The target is a DUF6935 domain-containing protein from an unclassified member of the Lachnospiraceae, and the binder is a nanobody, numbered sequentially along the chain shown.

Target: MSAYTFDKLPSTVEEFKACPYLDLKDAHNTFAMFIVALEIFVQNQEAGIECINILRGPVPMSPMDVSFLKERLSDKKYLPMVYLNGATPANNYTPSAPLTIVTKEDPAPQYAGGDNFRRVFVKQEGFDNPRYATFRSKGNDWFIYEYSGILMSVKTPAKEDPWS

Starting nanobody: QVQLQESGGGSVQAGGSLRLSCVASGSVSGILLMDWYRQAPGKQRELVAGISDSGRTYYGDFVKGRFTISRDNAKNTVYLQMDSLKPEDTAVYYCAALALLSDWELVEYWGHGTQVTVSS

Modelled complex:
Amino acid sequence: MSAYTFDKLPSTVEEFKACPYLDLKDAHNTFAMFIVALEIFVQNQEAGIECINILRGPVPMSPMDVSFLKERLSDKKYLPMVYLNGATPANNYTPSAPLTIVTKEDPAPQYAGGDNFRRVFVKQEGFDNPRYATFRSKGNDWFIYEYSGILMSVKTPAKEDPWS
Amino acid sequence: QVQLQESGGGSVQAGGSLRLSCVASGSVSGILLMDWYRQAPGKQRELVAGISDSGRTYYGDFVKGRFTISRDNAKNTVYLQMDSLKPEDTAVYYCAALALLSDWELVEYWGHGTQVTVSS
């Protein structure tokens, strides 16, 4: 388990690059920074793309990858906040202070796809089953490789739910 | 809970081809890997092919380049393209998934199987 705390999330490419957690030697660090990059993306798509491409390393997003990201996030700008502690459907995904991202170990690392692949897991109140992203190594760095599961739908925030 | 439904089985002459499909539904966000197994009458179930979320594939030794596994993440579907089929490939083919549940329990789910019959 790893925890990443912020007074404020990095909100620009410059702040992202300066973040002390941006150390790709640990896939958990790369995961935490991916959540930050998604929040940057929902505020400024060009800046978010640049940040995500840093985390993708040798394989930047194709036009298809960018289109998928836009599709998943266009009507769910709250989605990155789902991954911060204290964000729940009931409080419209308003995270607790200090802003905290918590990552979990792979419970079955033998199935990650080989020595150059790792998964980083997350569980928050916005979804029932744990989710994960997959990372691929190059040298000592762990780049984000597959993250469609992180972009899946979450429970509807209370202010958008007519039955809440 | 994950439900797996195979399709695409049937009868074919030796040297022919079939394409199996397995569609996952239910709590699919917890799936960690999906595999194809087969079982002929009186034999043990054996791994045919598997594919990870990262797209890494692996095959049983008997496949020898004849089968190709692939995945469509958008449709939660795994495919098995079977070429150069032999009578020895006659079996029930099962889709399997390893899934992580809300309490962090690992559970194996199995489809009902689809019959593949290869006549000489």

Both the structures and the effects described here were computed by a structure prediction model; no binding was measured.

The first mutant carried R56F/Y58L, two mutations in CDR2, and was predicted to boost binding relative to the starting nanobody. R56 had made a side-chain hydrogen bond to the backbone of the target's G113 and had lain against G113 and F117. F56 kept only the contact with G113. Position 58 had no steady target contact before or after, and L106 in CDR3 lost its contact with the target's A108. The contacts therefore became fewer, and they do not explain the gain; one possibility is that an aromatic side chain is easier to bury here than a charged one. Both mutations were carried into the parent sequence.

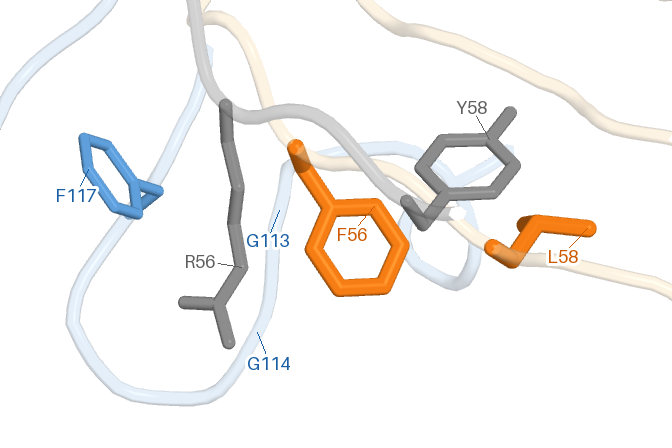
Close-up of R56F/Y58L, with the old side chains in gray, the new ones in orange, and the target's G113, G114 and F117 in blue. In every panel, a dashed line is a polar contact in that particular model; a bond that most other predictions lack is treated as absent in the text.

The next mutant, L100W, changed a single CDR3 residue, and its predicted affinity was far higher than the parent sequence's. L100 had nestled among the target's P107, F121 and P130; W100 touched all three and reached N129 as well. The nanobody also shifted on the target, so that D35 gained a hydrogen bond to Y111 and S52 and F56 came to rest on that tyrosine, while L32 lost Y132 and L98 lost Y111. A large aromatic side chain probably suits this patch of prolines and phenylalanine because it covers more nonpolar surface. W100 joined the parent sequence.

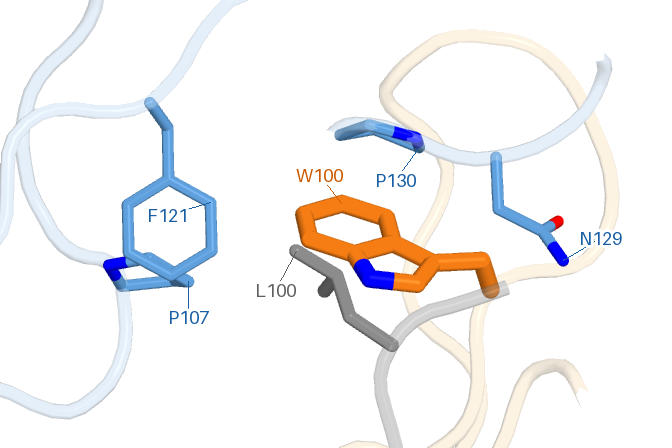
Close-up of L100W beside the target's P107, F121, N129 and P130.

S54L in CDR2 and L106I in CDR3 were then combined. This mutant ranked far lower than the parent sequence. S54 had been only marginally in contact with the target's Y132, whereas L106 had sat against P107. The model could not place the mutant with confidence, so there are no new contacts to compare and no way to tell which mutation did the harm. Neither was kept.

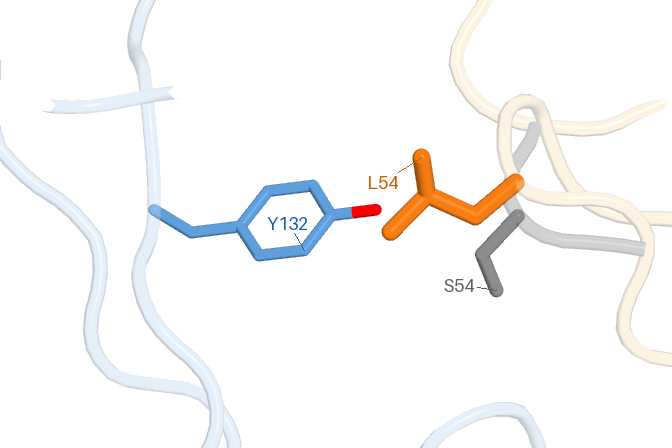
Close-up of S54L near the target's Y132.

In the S29A/I51R mutant, CDR1 lost a hydroxyl group and CDR2 gained a positive charge; predicted binding was weaker. Yet the contacts hardly changed: residue 29 still grazed the target's N129, and residue 51 still grazed Y111. The contacts leave the drop unexplained, though a charged arginine in place of a greasy isoleucine may have carried a cost of its own. The parent sequence stayed as it was.

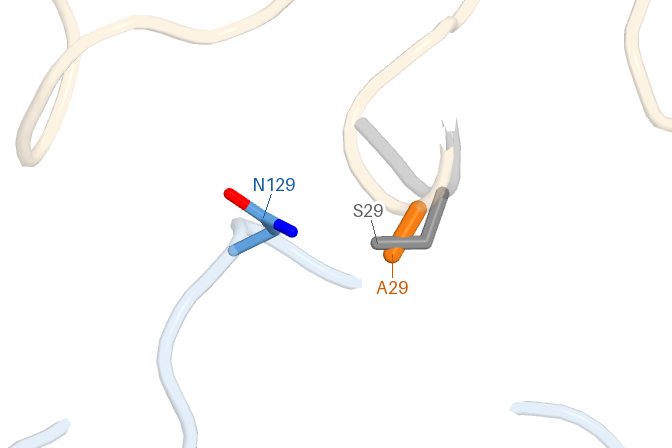
Close-up of S29A near the target's N129.

G30I and F56W, one in CDR1 and one in CDR2, were together predicted to diminish binding severely. In the parent sequence, G30 had scarcely met the target's N129, while F56 had lain against Y111 and G113. No reliable placement emerged for the mutant, so the two effects cannot be separated. Being aromatic, tryptophan might have seemed a natural stand-in for phenylalanine, but it is bulkier, and room may have been short. Both mutations were dropped.

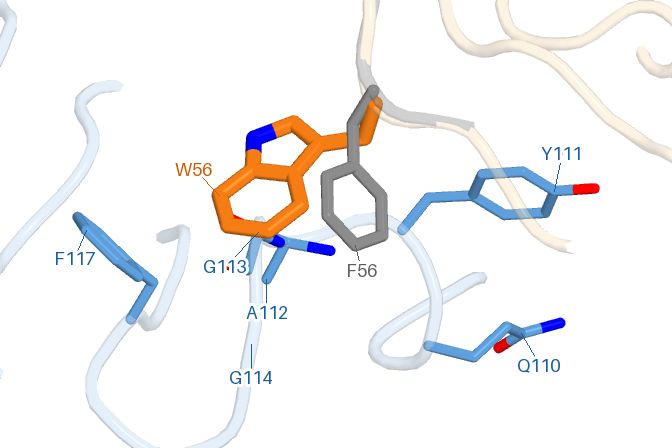
Close-up of F56W, laid onto the parent's pose, with the target's Q110, Y111, A112, G113, G114 and F117.

W100F tested the CDR3 tryptophan alone, and this mutant ranked lower than the parent sequence. W100 had touched the target's P107, F121, N129 and P130; F100 held on to only F121 and P130. S29 gained a hydrogen bond to N129, which evidently did not make up the difference. The likeliest reason is size: phenylalanine is aromatic too, but smaller, and it covered less of the patch. W100 was retained.

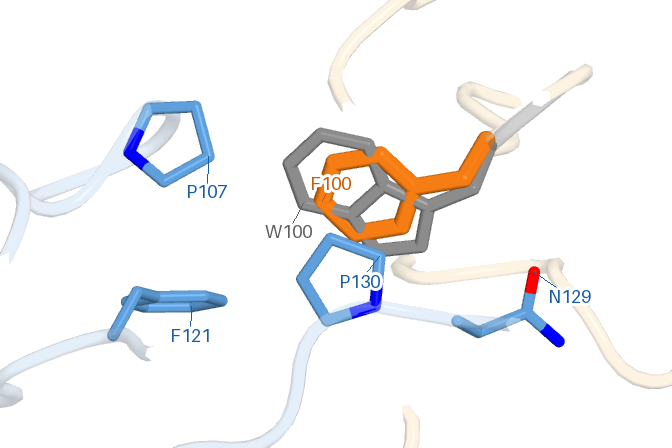
Close-up of W100F beside the target's P107, F121, N129 and P130.

With L33I in CDR1 and W104D in CDR3, predicted affinity was essentially unchanged. I33 rested on the target's Y111 just as L33 had. At position 104 the chemistry was transformed: W104 had spread over K104, F121, V122, K123 and P130, while D104 formed a salt bridge with K104. Attraction between opposite charges may have offset the lost nonpolar contact in this lysine-containing region. With no gain to show, the mutant was not adopted.

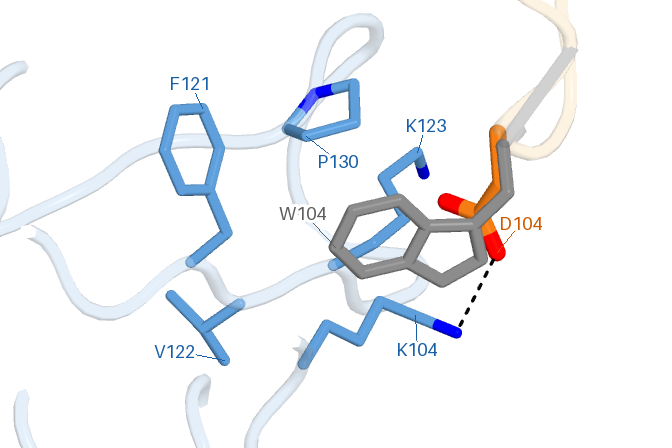
Close-up of W104D beside the target's K104, F121, V122, K123 and P130.

The F56G/W100N mutant removed two aromatic side chains at once, and its predicted binding was far weaker. F56 had covered the target's Y111 and G113, and W100 had covered P107, F121, N129 and P130. No confident placement was obtained for the mutant. Glycine has no side chain to offer and asparagine is small and polar, so a loss of nonpolar contact is a reasonable inference, though the shares of the two mutations are unknown. The parent sequence was unchanged.

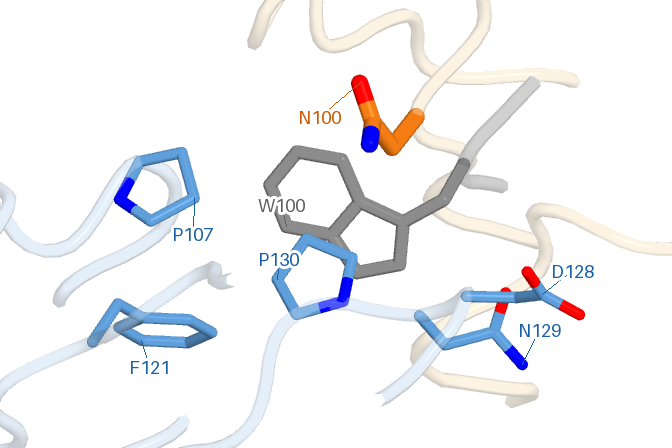
Close-up of W100N near the target's P107, F121, D128, N129 and P130.

I51L in CDR2 and L106F in CDR3 gave a mutant with lower predicted affinity. Both residues kept their former partners: L51 still brushed the target's Y111, and F106 still lay on P107. The change appeared elsewhere, as W100 gave up P107, F121 and N129 and turned to K123, while L32 picked up P107. Perhaps the bulkier F106 crowded W100 out of its place, but the pairing leaves this open. Neither mutation was carried forward.

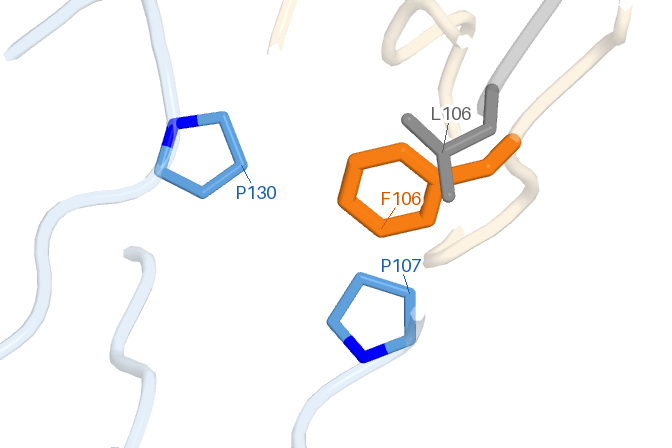
Close-up of L106F beside the target's P107 and P130.

W100L and W104F shrank both CDR3 tryptophans, and the mutant ranked far below the parent sequence. Surprisingly little contact was lost. L100 still met the target's P107, F121 and P130, missing only N129, and F104 touched everything W104 had. S29 even gained a hydrogen bond to N129. Smaller side chains may have filled the surface less completely, but the contacts alone do not account for so large a drop. Both tryptophans stayed.

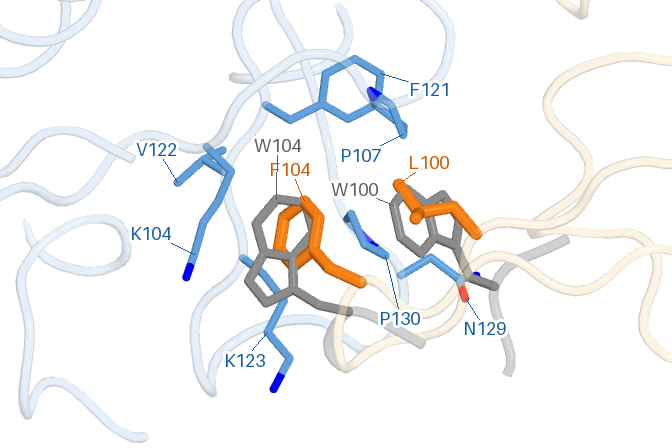
Close-up of W100L/W104F beside the target's K104, P107, F121, V122, K123, N129 and P130.

D53R, a lone mutation in CDR2, was predicted to diminish binding drastically. D53 had formed a salt bridge with the target's R119, along with a hydrogen bond to Y132 and contact with its side chain. Arginine reverses the charge, so the salt bridge would give way to repulsion between two positive groups. The model found no confident placement for this mutant, and D53 was kept.

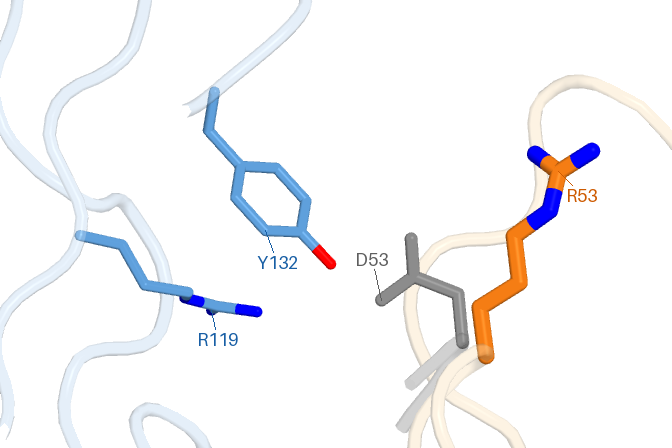
Close-up of D53R, laid onto the parent's pose, with the target's R119 and Y132.

D103K/L106E introduced two charge changes into CDR3, and predicted binding was much weaker. D103 had paired with the target's K123; K103 paired instead with E125 and touched D128. E106 kept L106's contact with P107 and added a salt bridge with K104. Meanwhile D53 lost its hydrogen bond to Y132 and its packing there, W100 lost N129, and W104 met M1. The new salt bridges probably did not repay this disruption. The parent sequence stood.

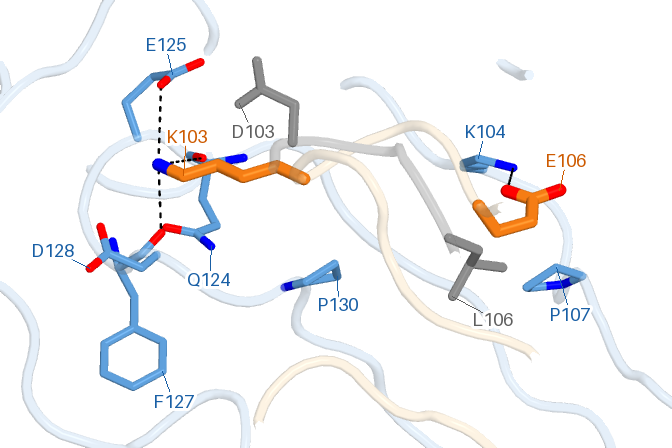
Close-up of D103K/L106E near the target's K104, P107, Q124, E125, F127, D128 and P130.

L33V and S52G, in CDR1 and CDR2, trimmed two side chains facing the same target residue, and the mutant ranked higher than the parent sequence. V33 still rested on Y111, whereas G52 barely reached it, S52 having lain against it. Contact was lost rather than gained, so the smaller side chains may simply have eased the fit around this tyrosine. Which mutation mattered more is unknown. Both entered the parent sequence.

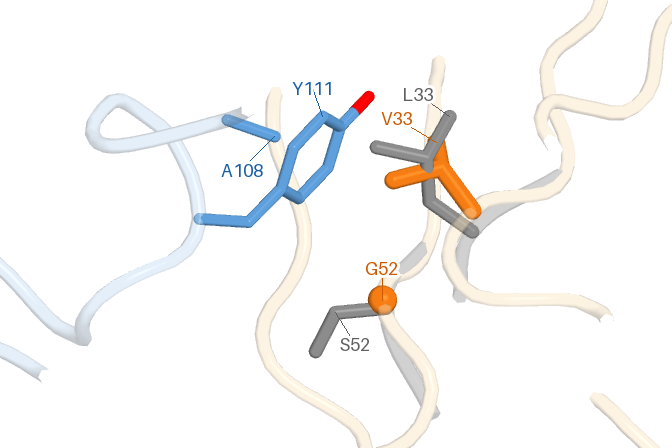
Close-up of L33V/S52G near the target's A108 and Y111.

G30Y placed a large aromatic residue in CDR1, and predicted affinity was lower. G30 had scarcely approached the target's N129; Y30 lay on it, S29 formed a hydrogen bond to it, and L32 gained P107. In exchange, W100 lost N129 and W104 lost F121. The bulky tyrosine probably competed with the CDR3 tryptophans for space, so its own new contact brought no net benefit. G30 was kept.

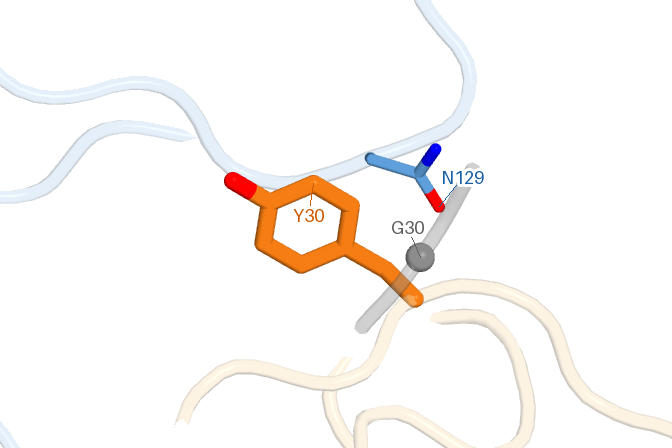
Close-up of G30Y beside the target's N129.

F56G and W100L were paired next, and the mutant's predicted binding was far weaker than the parent sequence's. G56 only skimmed the target's Y111 and lost G113. L100 kept P107, F121 and P130 but not N129, while S29 gained a hydrogen bond to N129. Losing two aromatic surfaces together plausibly explains the drop, though not how it divides between them. The parent sequence remained in place.

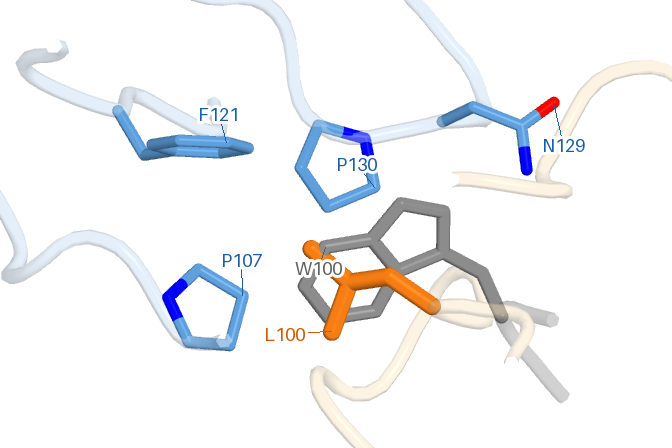
Close-up of W100L beside the target's P107, F121, N129 and P130.

The best design overall was therefore the L33V/S52G mutant, which also carried R56F, Y58L and L100W. Its predicted affinity was far higher than that of the starting nanobody.

Final nanobody: QVQLQESGGGSVQAGGSLRLSCVASGSVSGILVMDWYRQAPGKQRELVAGIGDSGFTLYGDFVKGRFTISRDNAKNTVYLQMDSLKPEDTAVYYCAALAWLSDWELVEYWGHGTQVTVSS

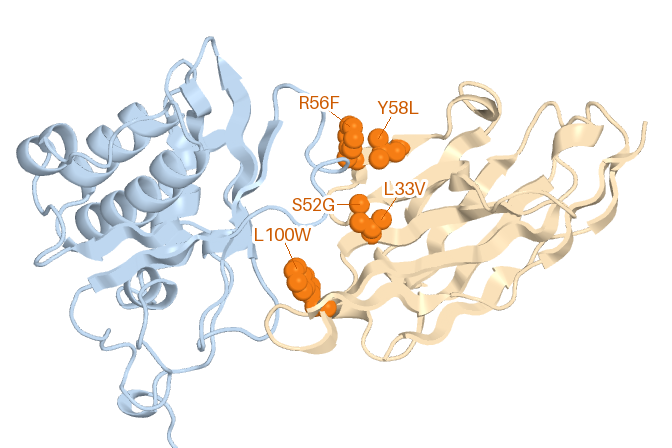
The whole final complex, with the target in pale blue, the nanobody in pale orange, and the side chains that differ from the start as orange spheres.

What the predictions favor is a nonpolar, aromatic-rich binder surface anchored by one well-placed negative charge. Position 100 gives the clearest lesson: tryptophan, set among the target's P107, F121, N129 and P130, outranked both leucine and phenylalanine in single swaps. Position 53 calls for aspartate, facing R119 and Y132, and a positive charge there should be avoided.

Other lessons are less certain, because mutations came in pairs. Position 56 seems to want phenylalanine against Y111 and G113, since its glycine and tryptophan versions fell in mutants that were also changed elsewhere. Position 33 accepts a modest aliphatic side chain on Y111, whether leucine, isoleucine or valine. Position 104 suits tryptophan, though aspartate, paired with K104, appeared tolerable. Leucine at 106 is the safest choice on P107, as isoleucine, phenylalanine and glutamate all appeared in weaker-ranked pairs. Glycine is preferred at 30, where tyrosine alone cost predicted affinity. Above all, a new contact is a poor bargain if it displaces W100 or D53.